Interviewer: The target is a hydrolase from Bacteroidota.

Target sequence: MIIAVDFDGTIHSGNYPAIGYIRPDVKEVLQNLRKEGHYIIIWTCRTGDDLLVAINWLLENKIEFDKINDNHPDNIKTYAGNTRKVYADVYVDDKQVGFLPRWREIEDYINKISSNQALMI

Starting minibinder: SEADAAIDRIAARRRVLSLDERLMGVADIYAKSSRAGTLSDDALERLRRMVQQYRRDWRAAHQ

A model of the two together, with the target as the first chain:
């Protein structure tokens, strides 16, 4: 599945433009999701120097992802275009309606819905 | 290495790219190489140096 993940407040706990502590379990969960074949898109409002600082931080901490602020290449090809909205099967953002779950709960949810989709196919 | 080759290709580009486009290019190399298990410590350091060079270039253009 394609999973869109916000950066600020979702991967780390700092206040924009500062970057704070890595949120609990996020590094391991993103790694596990990639091992299961999921595609991780970091979807952030950061641009310019703020984006530069974020990318440097991601590399320093070896945070795993597949793409930043862009659609999956297969979807761009299939739909003959690249929309401003990132298409994903799941969106993870601390500003979602409700609370941002703990990352272990996010992992459990994604594993659950991925298994149900496999049974339907 | 494939990571080194991809880095060289980006460094050789001649068309004007925005800072964000350049940064996404670095992120793409990191993502692909880390998934493939081909990202050496030297290649990662090269990527981080590119990020710092893009910052210097951007600051010089917006002084």
């Amino acid at each position: 599945m394609i999973i869109a993940v916000d950066f600020d407040g979702t991967i780390h706990s700092g206040n924009y433009p500062a970057i704070g502590y890595i949120r609990p379990d996020v590094k391991e969960v993103l790694q596990n999701l990639r091992k299961e074949g999921h595609y991780i898109i970091i979807w952030t409002c950061r641009t310019g120097d703020d984006l530069l600082v974020a990318i440097n931080w991601l590399l320093e901490n070896k945070i795993e992802f597949d793409k930043i602020n862009d659609n999956h290449p297969d979807n761009i090809k299939t739909y003959a275009g690249n929309t401003r909205k990132v298409y994903a099967d799941v969106y993870v953002d601390d500003k979602q309606v409700g609370f941002l779950p703990r990352w272990r709960e996010i992992e459990d949810y994604i594993n659950k819905i991925s298994s149900n989709q496999a049974l339907m196919i | 290495s494939e990571a080194d080759a991809a880095i060289d290709r980006i460094a050789a580009r001649r068309r004007v790219l925005s800072l964000d486009e350049r940064l996404m290019g670095v992120a793409d190399i990191y993502a692909k190489s880390s998934r493939a298990g081909t990202l050496s410590d030297d290649a990662l350091e090269r990527l981080r140096r590119m990020v710092q060079q893009y910052r210097r270039d951007w600051r010089a253009a917006h002084q």

All structures and binding outcomes here are computed predictions, not measurements.

How does the first round, D20->L/A31->D, compare with the start?

Designer: It ranks far worse, with no reliable pose. Binder D20 originally hydrogen-bonds to the target's G48 backbone, which a leucine side chain cannot do. Binder A31 lies against target F65 and D66, where an aspartate might be repelled. Either swap could be responsible.

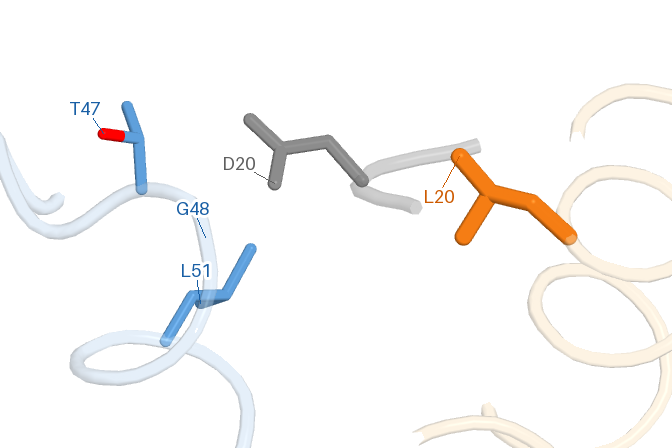
D20->L on the earlier pose near target T47, G48 and L51, with the old side chain gray, the new one orange and target residues blue. Here and below, any dashes link polar atoms that lie close in one sampled model; the text follows the consensus of the predictions, so the two can differ.

Interviewer: What about Y30->R/Q52->H?

Designer: Predicted binding is far weaker, and the binder's placement is uncertain. Its Y30 normally rests on target L59, K62, I63 and F65, while its Q52 only grazes target N56. Putting a charge on that largely hydrophobic patch is the likelier problem.

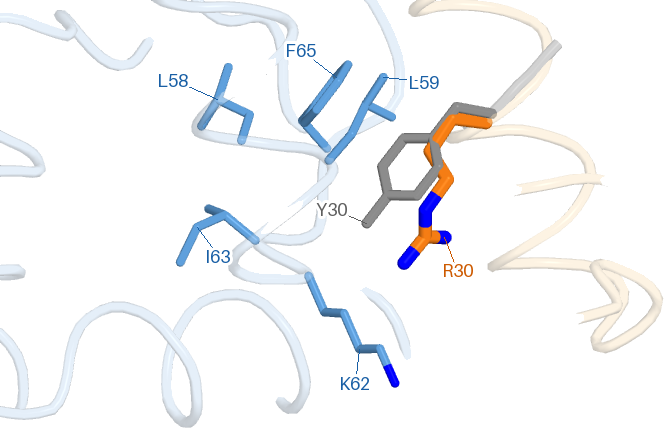
Y30->R beside target L59, K62, I63 and F65.

Interviewer: And S34->E/R55->D?

Designer: That ranks worse and gives no dependable pose. Binder S34 hydrogen-bonds to target R34 in the start, and binder R55 forms a salt bridge with target D49. Aspartate could turn that attraction into repulsion, though the two swaps' effects can't be separated.

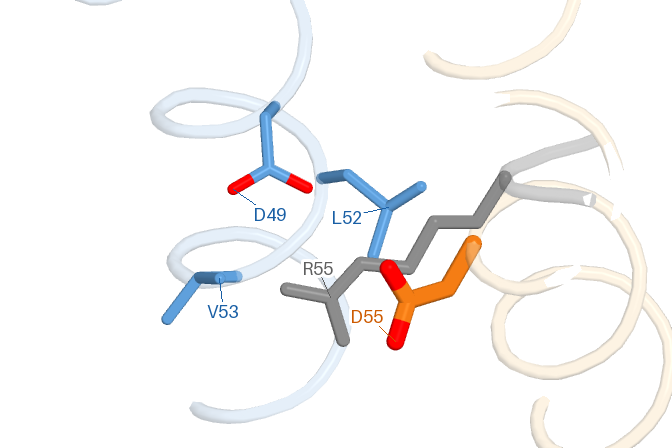
R55->D with target D49, L52 and V53.

Interviewer: What does A27->L do?

Designer: It ranks far better and replaces the start as the incumbent. Alanine touches target F65 and I68; leucine keeps both and also reaches I55, probably filling a hydrophobic hollow. Binder V51 gains contact with target I55 and N56, and binder S34 with target E64, although binder L19 and D20 lose their contacts around target T47 and G48.

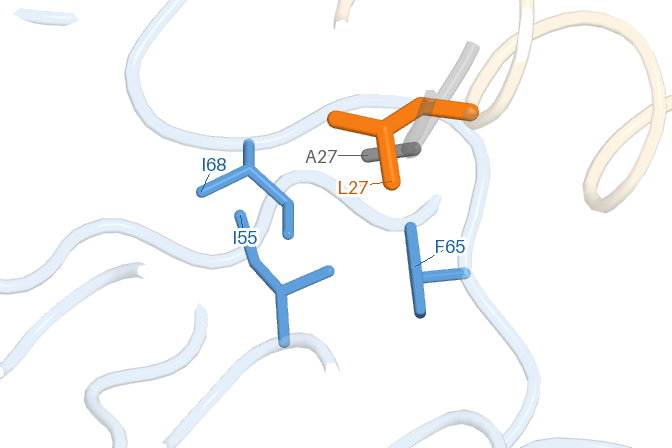
A27->L among target I55, F65 and I68.

Interviewer: With L27 in place, how does Y30->E fare?

Designer: It is a far poorer predicted binder, with no trustworthy pose. The tyrosine covers target L59, I63 and F65 and hydrogen-bonds to the I63 backbone. Glutamate offers less nonpolar surface, and its charge is presumably costly to bury there.

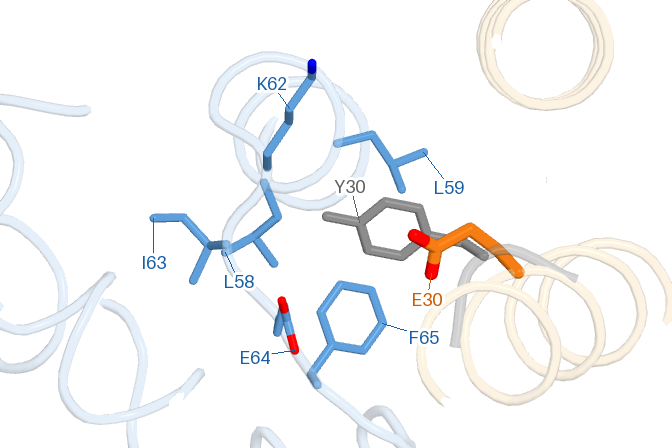
Y30->E near target L59, I63, E64 and F65.

Interviewer: What happens with L23->I/S34->Y?

Designer: The pair ranks far worse. Binder L23 touches target L52 and I55, but isoleucine retains only L52. Tyrosine at binder position 34 lies against target K62 and E64 and gives up serine's hydrogen bond to target R34. Both losses may contribute.

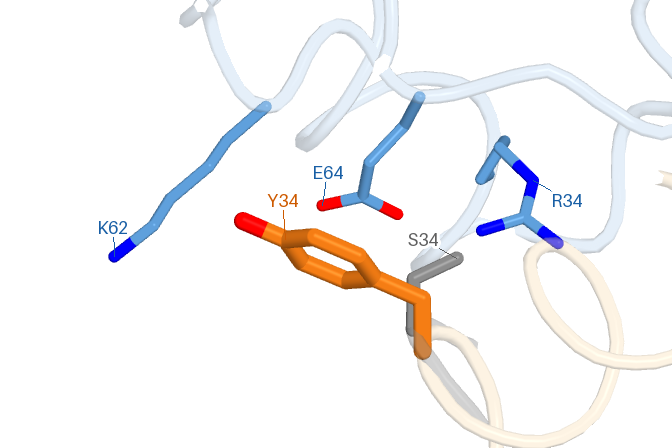
S34->Y with target R34, K62 and E64.

Interviewer: And L27->I/L44->Y?

Designer: Predicted binding is weaker. Isoleucine only skims target I55, F65 and I68, where leucine sits snugly, so branching near the backbone may be a poorer fit. At binder position 44, tyrosine keeps leucine's contact with target K62 but loses L59, which could also matter.

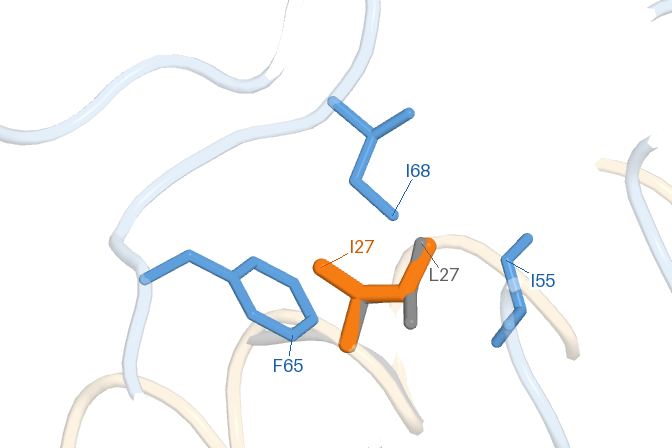
L27->I among target I55, F65 and I68.

Interviewer: Where does A31->F/R48->Y land?

Designer: It ranks far worse. Phenylalanine adds contacts with target F65 and K67, yet binder L23 loses target L52 and I55, and binder L27 loses target F65. The ring may be wedging the helix away. Tyrosine at binder position 48 also forfeits arginine's contact with target L59 and its salt bridge to E60.

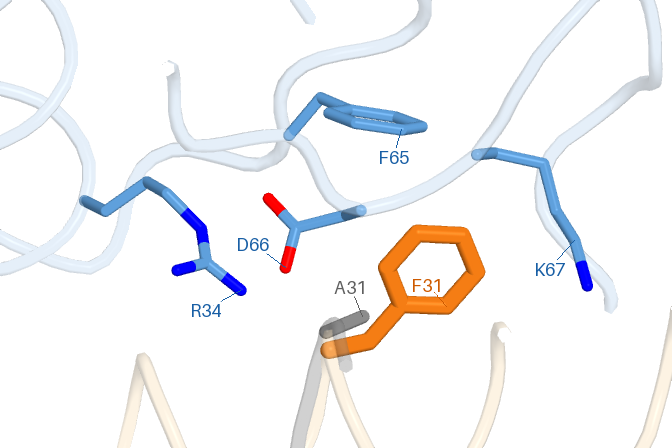
A31->F beside target R34, F65, D66 and K67.

Interviewer: What about Y30->F?

Designer: Predicted binding is about the same, so the incumbent keeps tyrosine. Phenylalanine still covers target L59, I63 and F65 and also touches E64, without the hydrogen bond to I63. That suggests the ring matters more than the hydroxyl.

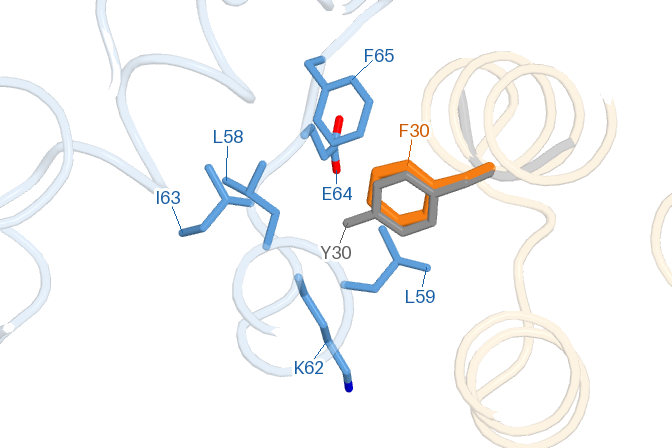
Y30->F with target L59, I63, E64 and F65.

Interviewer: How does Y30->V/R35->E compare?

Designer: It is a far poorer predicted binder and cannot be placed with confidence. Valine removes the aromatic ring. Binder R35 hydrogen-bonds to the backbone of target R34 and H38 and forms a salt bridge with D66. Glutamate can replace neither interaction and might repel that aspartate.

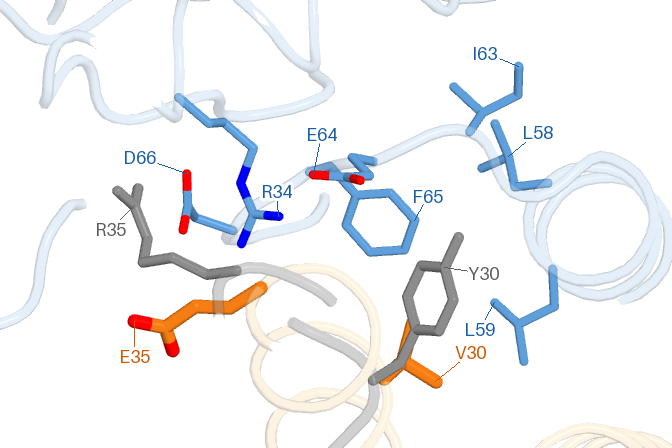
Y30->V/R35->E on the earlier pose, near target R34, L59, I63, F65 and D66.

Interviewer: What comes of I10->L/D42->S?

Designer: It ranks better, and both swaps join the incumbent. Neither position touches the target consistently, before or after, and binder L27 even loses target I68. The contacts don't explain this gain.

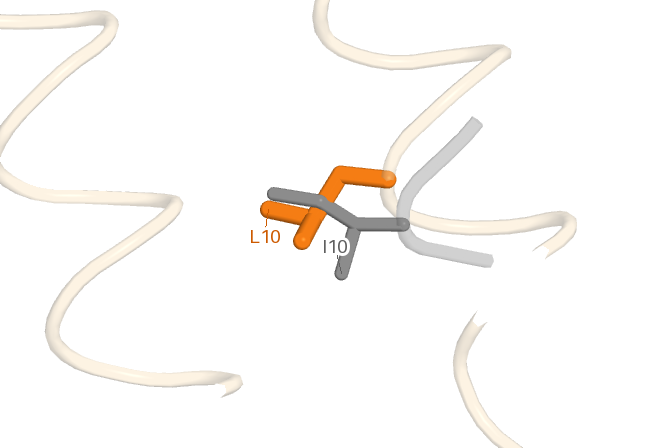
I10->L, with no target residue close enough to draw.

Interviewer: From there, what does S34->N/R59->P do?

Designer: Predicted binding is far weaker. Asparagine stays against target E64 but drops the hydrogen bond to target R34. Proline removes binder R59's salt bridge with target D49, and binder W58 loses that aspartate too. Lacking a backbone amide hydrogen, proline may also fray the binder's third helix.

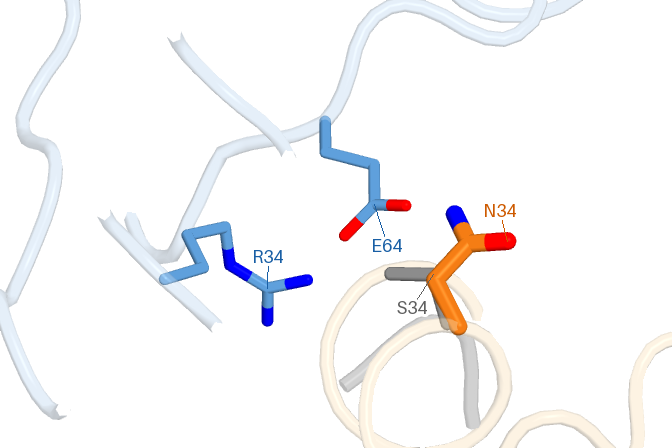
S34->N beside target R34 and E64.

Interviewer: And S34->T/Y54->I?

Designer: This is a better predicted binder and becomes the incumbent. Like serine, threonine has a short hydroxyl side chain that hydrogen-bonds to target R34 and touches E64. Isoleucine preserves tyrosine's contact with target L52, and binder L27 regains target I68. The fit may be closer, but neither swap can take sole credit.

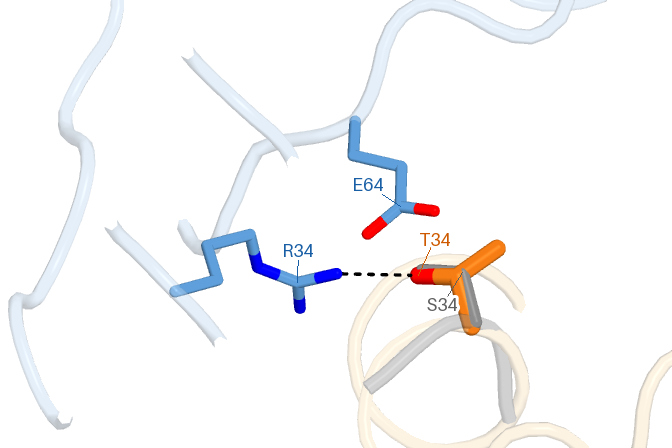
S34->T beside target R34 and E64.

Interviewer: How does the round with R48->A go?

Designer: It ranks about level, and arginine stays. The long side chain's contacts with target L59 and E60 disappear, while alanine's backbone hydrogen-bonds to target N56. Arginine therefore seems dispensable here, despite sitting at the interface.

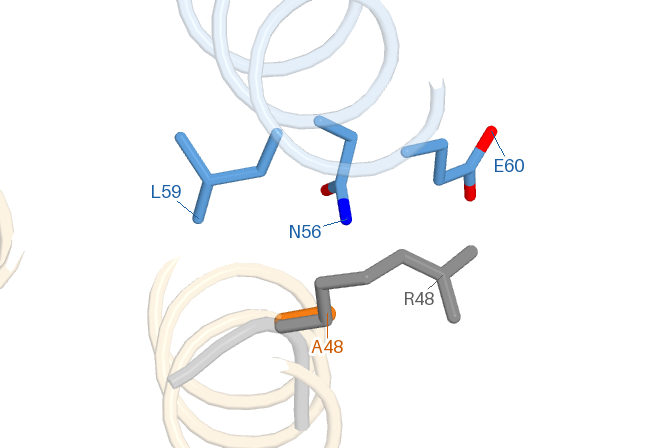
R48->A with target N56, L59 and E60.

Interviewer: What about T34->Q/R35->Y?

Designer: That ranks worse. Glutamine touches target E64 but lacks threonine's hydrogen bond to target R34. Tyrosine still leans on that target arginine, without binder R35's backbone hydrogen bonds or its salt bridge to target D66. Losing this polar network plausibly explains the decline.

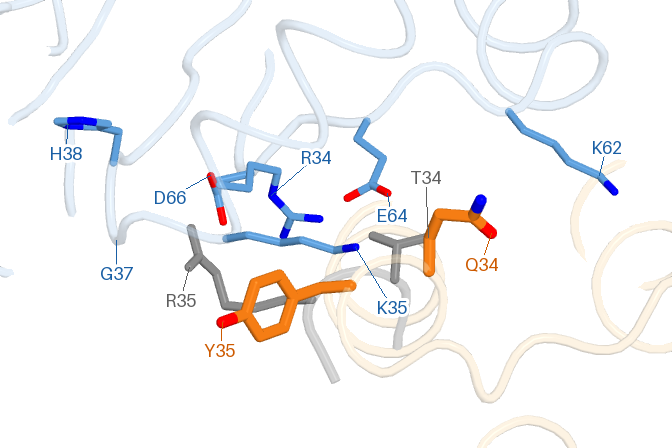
T34->Q/R35->Y near target R34, H38, E64 and D66.

Interviewer: And R55->P?

Designer: Predicted binding is weaker. Arginine pairs with target D49 and lies across L52 and V53, whereas proline makes no lasting contact. Binder W58 also loses target D49, perhaps because proline distorts the helix.

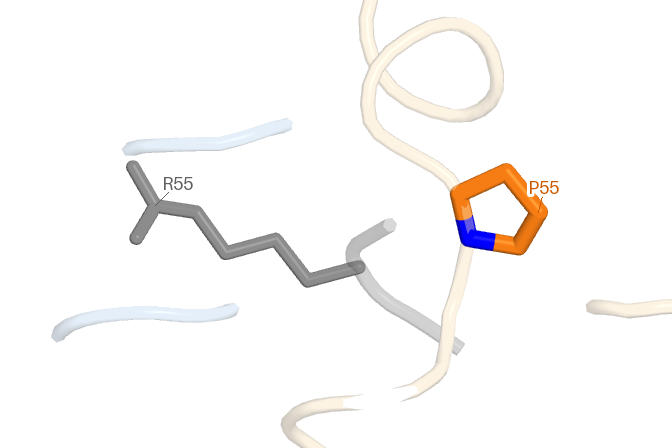
R55->P, with the old binder laid onto the new pose and no target residue close enough to draw.

Interviewer: What does L23->E do?

Designer: It ranks far worse. Leucine's contacts with target L52 and I55 vanish, glutamate finds no steady partner, and the binder shifts position. A charged group probably suits this hydrophobic surface poorly.

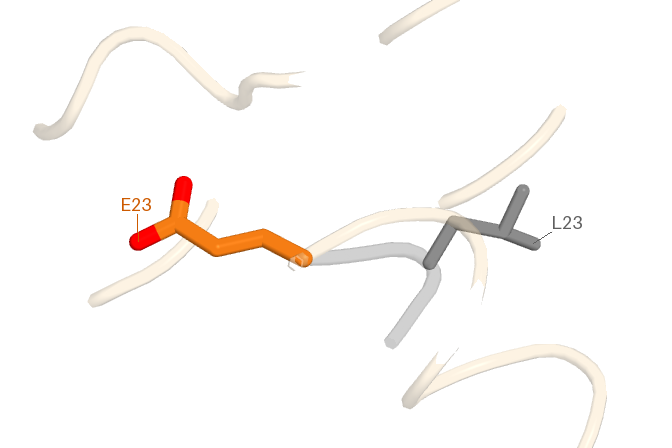
L23->E, with the old binder overlaid on the new pose and no target residue within drawing range.

Interviewer: Which design ranks best overall?

Designer: The incumbent carrying I10->L/A27->L/S34->T/D42->S/Y54->I. It ranks far better than the start, and its interface is predicted with confidence.

Final sequence: SEADAAIDRLAARRRVLSLDERLMGVLDIYAKSTRAGTLSDSALERLRRMVQQIRRDWRAAHQ

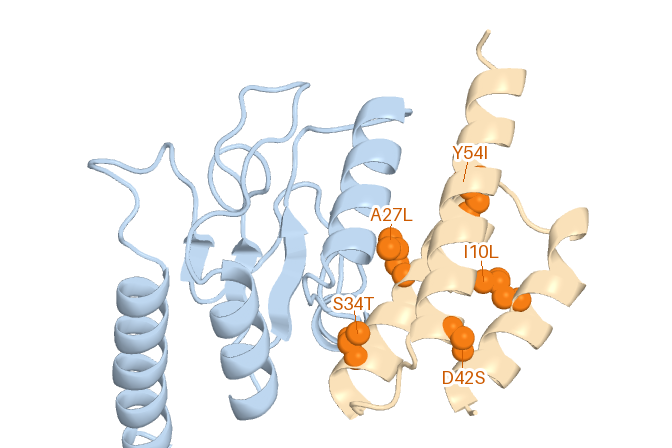
The final complex, with the target pale blue, the binder pale orange and side chains that differ from the start as orange spheres.

Interviewer: So what does this target want from a binder?

Designer: The predictions favor a hydrophobic stripe on the binder's second helix: leucine at 23 against target L52 and I55, leucine at 27 against target I55, F65 and I68, and tyrosine or phenylalanine at 30 over target L59, I63 and F65. Beside it, they favor a small residue at binder position 31, a short hydroxyl side chain at 34 for target R34, and arginine at 35 for target D66, though those preferences rest on paired swaps.

On the third helix, binder L44, V51, I54 and W58 extend the modelled packing, while binder R55 and R59 pair with target D49. Binder position 48 tolerates alanine. The predictions argue against charges in the hydrophobic stripe and proline in the third helix and, less certainly, against bulk at 31 or 34 and acidic side chains facing target D49 or D66.